The target is a conserved domain protein from Actinomyces.

Target sequence: MLSATNLTALDDARLRFIIGAHQVRAPGDLEAYFHWAGDAFTDGQVIDTITPKRGSQSERDKSRKAEPVWDPHTHPGSWRAVWVYSKKRAARDNQTLTAQTNRARAVIAGEKHPKGTRFVTVHQGDQVLDEASIARARSLVGLKGYVTNIPSRLMGAAEVVSSYHELWHVEQSFADEQARPESPPRLPPHP

Starting binder: MKSLREIKLEIKKILKELIDEDGEPALIITLSGRPVPQAIMPDIYEYTEEDIDVIALVLKIMLGKDSDITKEELKEGLRELIEEAKKQ

Predicted complex (target, then binder):
Amino acid sequence: MLSATNLTALDDARLRFIIGAHQVRAPGDLEAYFHWAGDAFTDGQVIDTITPKRGSQSERDKSRKAEPVWDPHTHPGSWRAVWVYSKKRAARDNQTLTAQTNRARAVIAGEKHPKGTRFVTVHQGDQVLDEASIARARSLVGLKGYVTNIPSRLMGAAEVVSSYHELWHVEQSFADEQARPESPPRLPPHP
Amino acid sequence: MKSLREIKLEIKKILKELIDEDGEPALIITLSGRPVPQAIMPDIYEYTEEDIDVIALVLKIMLGKDSDITKEELKEGLRELIEEAKKQ
């Protein structure tokens, strides 16, 4: 499994990686974004930020107005995290969420075996829908994360995403170190 | 002391876990410290010996300290899987 220890071992071996991140990491990784924008996303929006190497994040500066630019020397306790929103993914995620909620309702009604059913919890001895978990899952639909130890000077956020989905050669050159493509804004404009 | 068959099964298990919920690669690595992305993919017959060495190191890392499968056993298992893929 791709544990925190495994990622550290890859980095220690001087291997650069890109891995997929589960949506559950998004609230911590995108705390500044959610603070300023709520759960509003634009189709194709890309947010380039950091994620802790281990455990849940420590305290974050809740007054910050932009996601930090990851650098291994500035953020030695973190990896780079690139988050992408897609309306197509959100539709698929919502379909899955609906199916899981219906399965939970069937378990609560006694129609299915109760073990290991998502969104079923116990309240005062009774099985009930975990409404809070359902609401959290709906706020995260459409998001896919990518965790990497490749710094932005070597590979922009869009390139991280495309490399994850396609095989290609990406070469570092002197010109790339001096002139980098501009990435999309990581935070939406203020109203 | 694991047989080559058992080693190949472990490799296949790890490779299957490197596919995310969308059916896409969950891990892309670069070789030689340059940002040349290379997914660990079913089309492994194009891997060089240097690629096999790096992939075996990745597999050993993923197996962890508790596994007694060696990097050299992983390389041999990979070579055999590559040969099998070429016959298909």

Nothing here is measured in a lab: every structure and every effect on binding is a computed prediction.

The first mutant is D20I+A26Y+I28W. Binder D20 forms a salt bridge with target K144, A26 grazes target I18 to G20, and I28 pairs backbones with target I18 while packing on S163 and Y164. Predicted binding after these replacements is reduced. No reliable pose emerges, so lost charge and added bulk are both only possible causes.

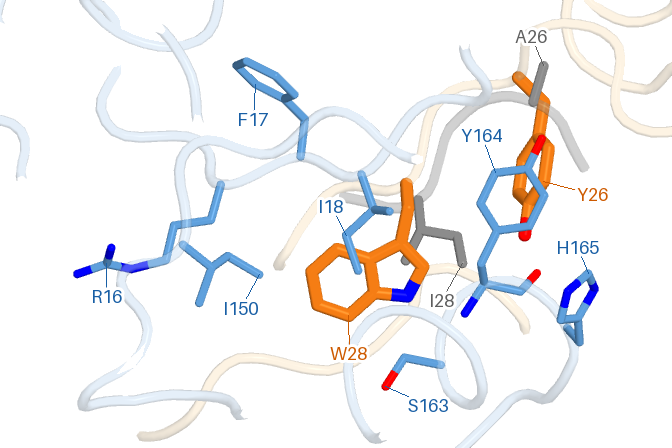
Binder I28W and A26Y near target I18, S163 and Y164, with old side chains gray, new ones orange and target residues blue. Here and below, any dashes link polar atoms that lie close in one sampled model; the text counts only contacts that most of the models share.

L27A shortens a binder strand residue that packs on target L2 and F17. Against the running best, still the starting binder, this variant loses on predicted affinity. Alanine only brushes target I18 and I19 in a shifted pose, probably being too small to fill the hydrophobic site.

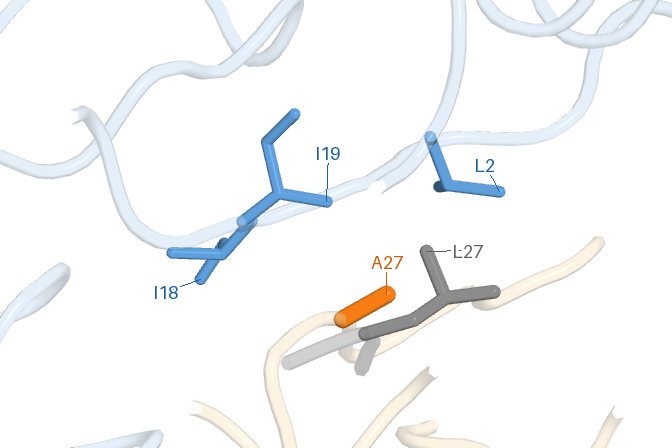
Binder L27A with target L2, I18 and I19.

E17D+L27P+I61L alters the same leucine and two binder helix residues: E17 rests on target M1, and I61 on target N6, A9 and L10. Relative to the running best, computed binding deteriorates. The complex cannot be placed with confidence. Proline may disrupt the strand, although its effect is not isolated.

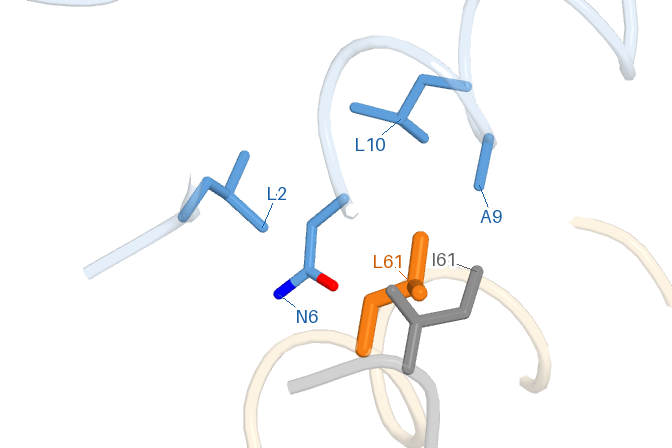
Binder I61L with target L2, N6, A9 and L10.

T48S trims a binder loop residue with no stable target contact. This binder is expected to bind about as tightly as the running best, and the replacement is not kept. Serine also makes no lasting contact, suggesting that the methyl group matters little.

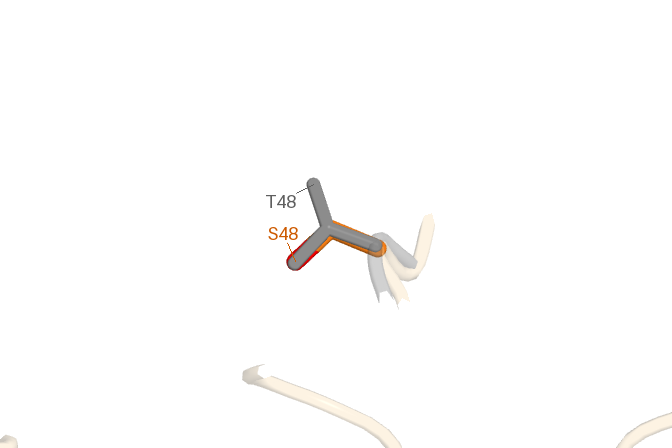
Binder T48S, with no target residue close enough to draw.

In M41N+L57E+A85R, binder M41 packs on target L167, L57 skims target A13 and L15, and A85 has no steady partner. Predicted binding after these replacements is improved, and the mutant becomes the running best. The pose shifts, bringing binder P25 onto target W168 and taking binder E24 off target H165. N41 loses the L167 contact, E57 remains peripheral, and R85 lies near the like-charged target R180, so the new side chains do not explain the gain.

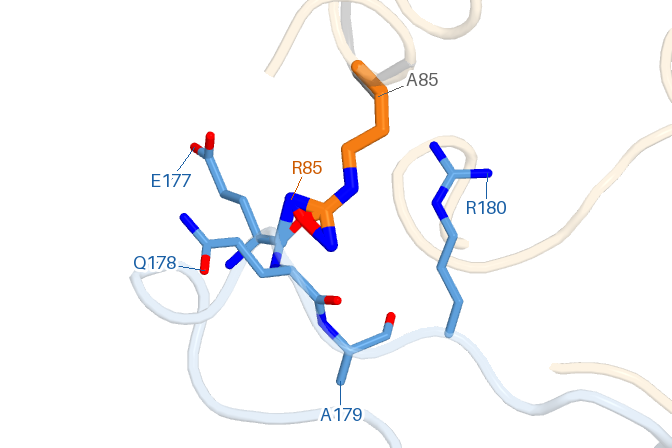
Binder A85R with target E177 to R180.

P25D+R34V+V36L replaces binder P25, which packs on target W168 and hydrogen-bonds through its backbone to target Y164. Binder R34 just reaches target H190, and V36 has no regular contact. Against the running best, the variant loses heavily on predicted affinity. No dependable pose results. Trading a rigid, nonpolar ring for a charge beside aromatic residues is a plausible cause, but the strand replacements may contribute.

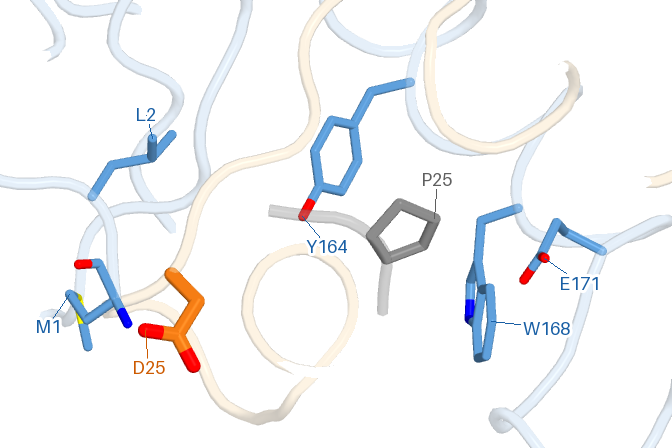
Binder P25D near target Y164, W168 and E171.

In A26S+L27F+P37K, binder A26 lightly touches target L2 and I18 to G20, L27 packs on target L2, L10 and F17, and P37 has no steady contact. Relative to the running best, computed binding deteriorates sharply. S26 packs on target I19 and K37 grazes target E166, while F27 pairs backbones with target I18 and lies against Y164 and L187. These new contacts evidently do not compensate, and no single replacement can be blamed.

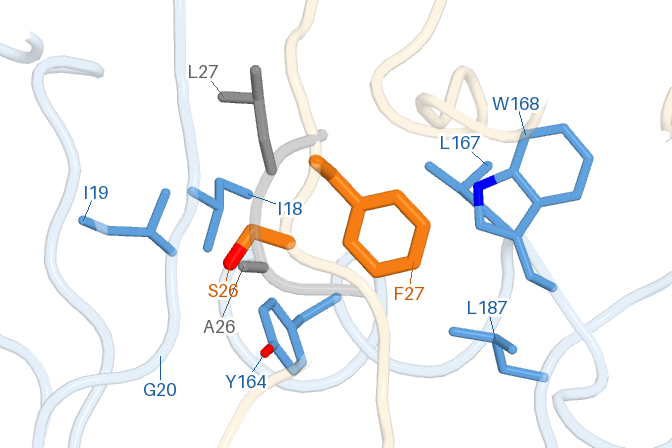
Binder L27F and A26S with target I18, I19, Y164 and L187.

L31P changes a binder loop residue that makes no consistent target contact. Following L31P, the binder is expected to bind more tightly, and it becomes the running best. Proline makes no steady contact either, but the strand pairing slips by one residue: binder L27 now pairs with target I18, a role I28 held at the start. Binder L27 gains packing on target S163, I28 reaches target L15, and binder E24 hydrogen-bonds to target Y146. Proline restricts the backbone and may favor this arrangement indirectly.

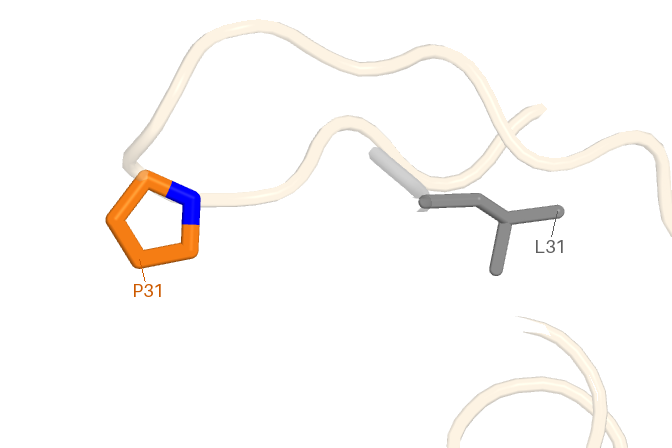
Binder L31P, with no target residue within drawing range.

E21Y+L27M+I28Q alters binder E21, which hydrogen-bonds to target H22; L27, which packs on target S163, Y164 and L167; and I28, which packs on target L15 and F17. Predicted binding after these replacements is greatly reduced. Y21 rests on target A21 without the hydrogen bond. M27 keeps the backbone pairing but packs only on Y164, and Q28 only on F17. Thinner hydrophobic packing probably contributes.

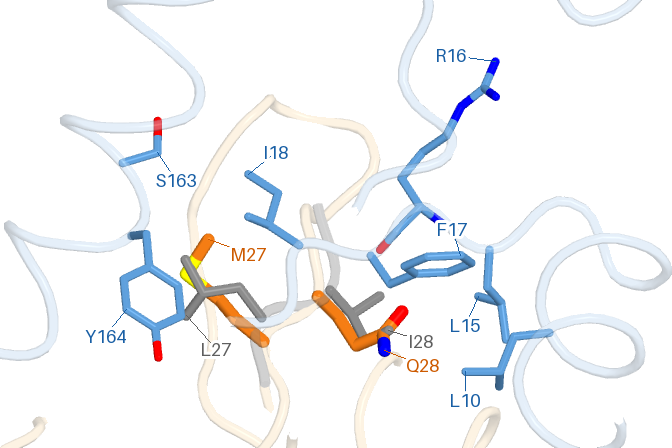
Binder L27M and I28Q with target L15, F17, I18 and Y164.

D22Q+P35E+P37F replaces binder D22, salt-bridged to target R89 and K144, along with P35 and P37, which sit on target L167 and W168 respectively. Against the running best, the variant loses by a wide margin on predicted affinity. Q22 retains only a hydrogen bond to K144, E35 has no steady contact, and F37 moves to L167. Both lost charge pairing and reduced coverage of W168 could be responsible.

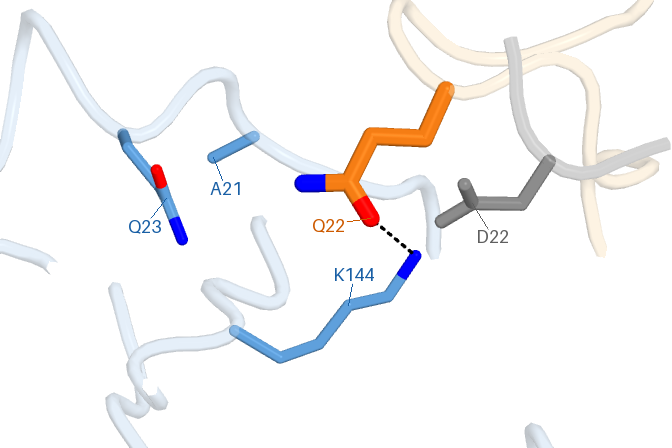
Binder D22Q with target A21, Q23 and K144.

A39L enlarges a binder loop residue that packs on target W168. Relative to the running best, computed binding deteriorates. Leucine finds no stable contact, and in the shifted pose binder N41 also leaves W168. The loop probably needs a small side chain to lie against the tryptophan.

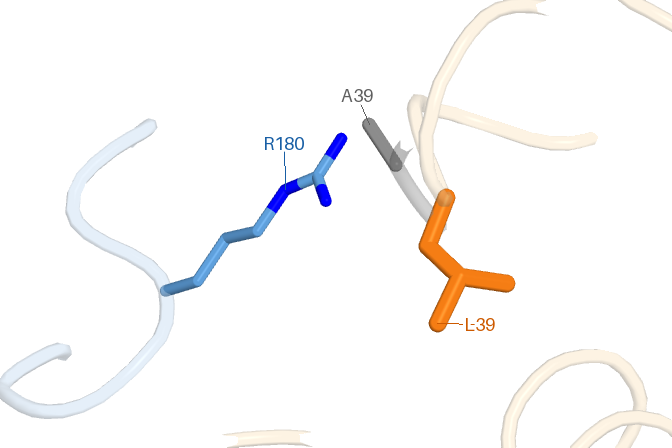
Binder A39L with target R180.

D43E lengthens a binder loop residue without a regular target partner. This binder is expected to bind about as tightly as the running best, which is retained. Glutamate preserves the charge and likewise finds no partner. The contacts of binder E24 with target Y146 and binder A39 with target W168 disappear, suggesting that neither is essential.

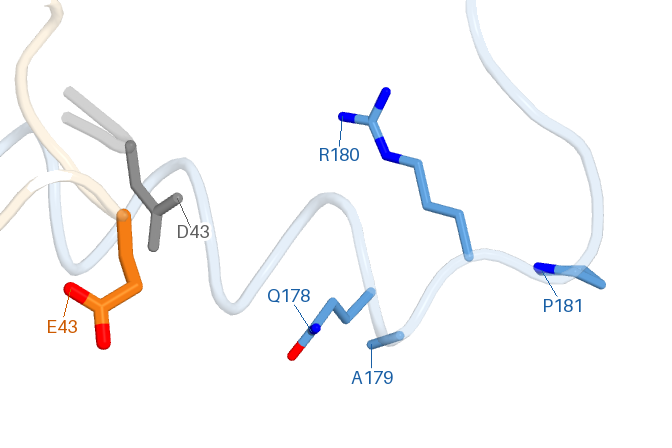
Binder D43E with target Q178 to P181.

In D20P+R85M+Q88E, binder D20 packs on target G20 and forms a salt bridge with target K144, R85 grazes target E177, and Q88 has no steady contact. Predicted binding after these replacements is greatly reduced. None of the new residues holds a contact, and binder D22 loses both its salt bridges. Disruption of the acidic loop is the likeliest explanation.

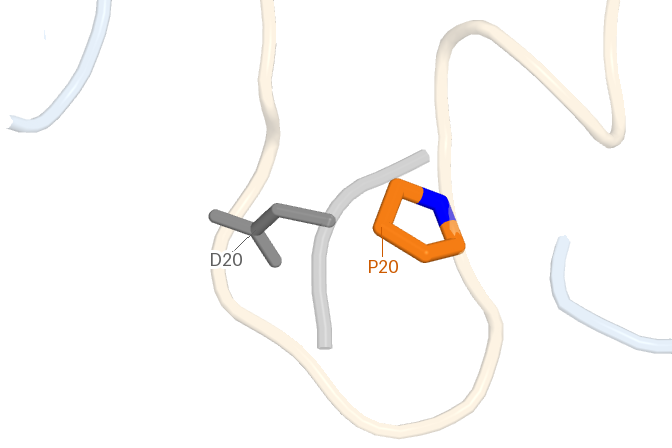
Binder D20P, with no target residue near enough to show.

D20H replaces that aspartate alone, the binder's partner for target G20 and K144. Against the running best, the variant loses heavily on predicted affinity. Histidine merely brushes target I19 and G20, and binder D22 loses its bridge to target R89. A short acidic side chain seems to anchor the loop here, consistent with the isoleucine and proline mutants.

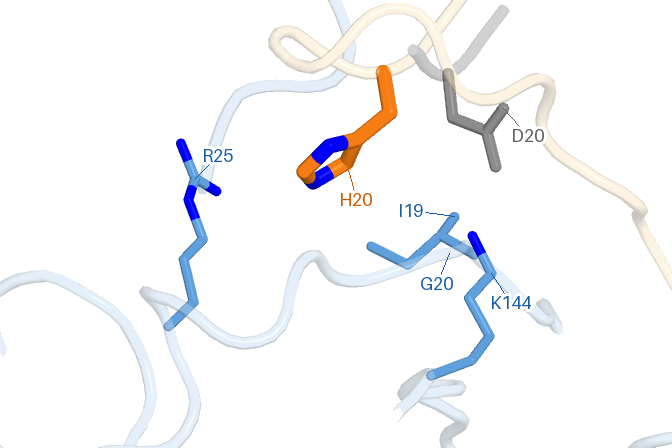
Binder D20H with target I19, G20, R25 and K144.

In E21M+A26I+I44Y, binder E21 hydrogen-bonds to target H22, A26 skims target I18, I19 and Y164, and I44 packs on target W168 and E171. Relative to the running best, computed binding deteriorates. M21 only grazes target M1, I26 packs on target L2, F17 and I19, and Y44 moves to target V170. Binder D20 and D22 each lose a salt bridge, which may outweigh the added packing.

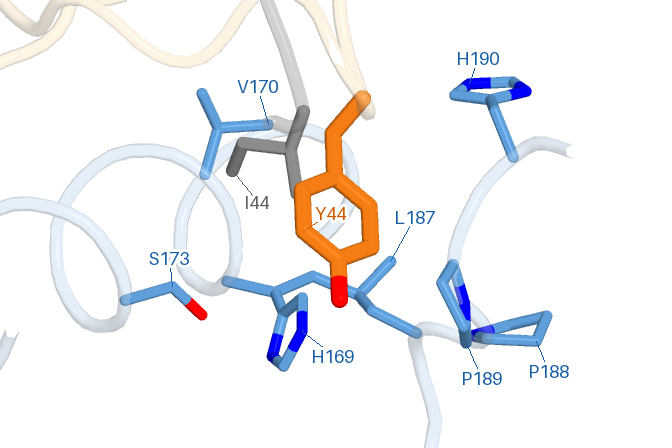
Binder I44Y with target H169, V170 and S173.

E24Q neutralizes a binder residue that bridges to target K144, hydrogen-bonds to target Y146 and packs on target Y164. This binder is expected to bind about as tightly as the running best, and the replacement is not kept. Glutamine preserves only the packing. The charge appears dispensable, perhaps because binder D20 and D22 already pair with K144.

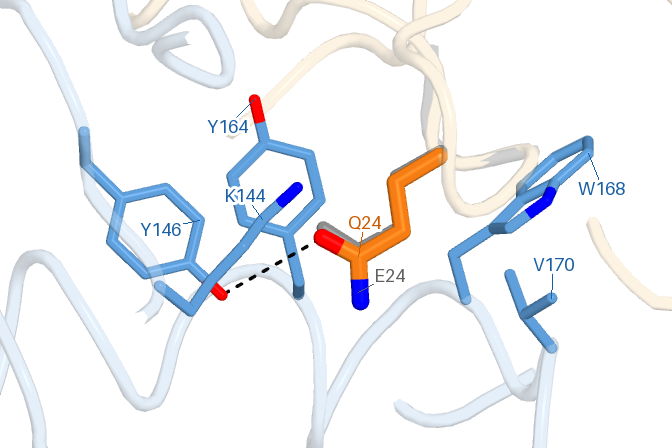
Binder E24Q with target K144, Y146 and Y164.

In R34W+A39Y+D43N, only binder A39 has a steady contact, with target W168. Predicted binding after these replacements is greatly reduced. Y39 moves to target L167, packing on it and hydrogen-bonding to its backbone, while W34 and N43 find no lasting partners. Bulk at position 39 may again be at fault, although the other replacements could add to the loss.

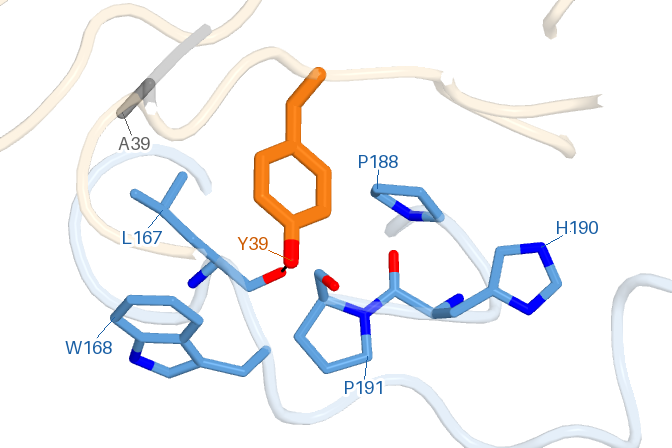
Binder A39Y with target L167, W168 and H190.

The best design overall carries L31P+M41N+L57E+A85R. Its modelled interface is confident, and it is predicted to bind far better than the starting binder.

Final binder: MKSLREIKLEIKKILKELIDEDGEPALIITPSGRPVPQAINPDIYEYTEEDIDVIAEVLKIMLGKDSDITKEELKEGLRELIEERKKQ

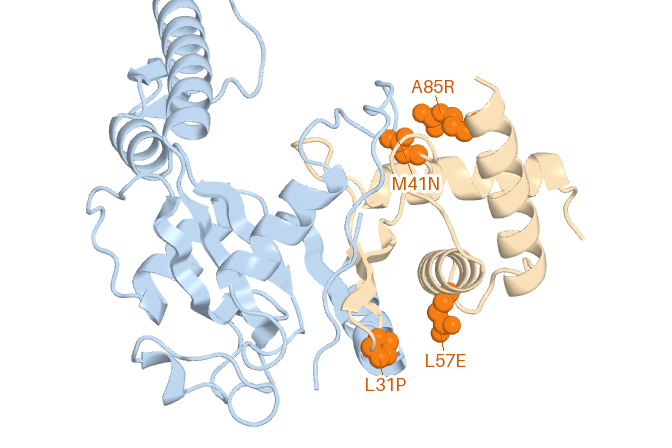
The final complex, with the target pale blue, the binder pale orange and side chains that differ from the start as orange spheres.

Against this target, the predictions favor a hydrophobic binder strand, with L27 and I29 pairing backbones with target I18 and R16, I28 covering target L15 and F17, and proline at position 31. They also favor acidic binder residues facing target K144 and R89, most clearly D20 and probably D22, while position 24 tolerates glutamine. Compact nonpolar binder residues (P25, P35, P37, A39 and I44) cover target L167 and W168, and binder V58, I61 and M62 pack against target L2, N6, A9 and L10, though most of these positions are not tested singly. The predictions argue against removing the charge at binder position 20, replacing L27 or enlarging A39, and against accepting new contacts at the expense of the aspartate salt bridges.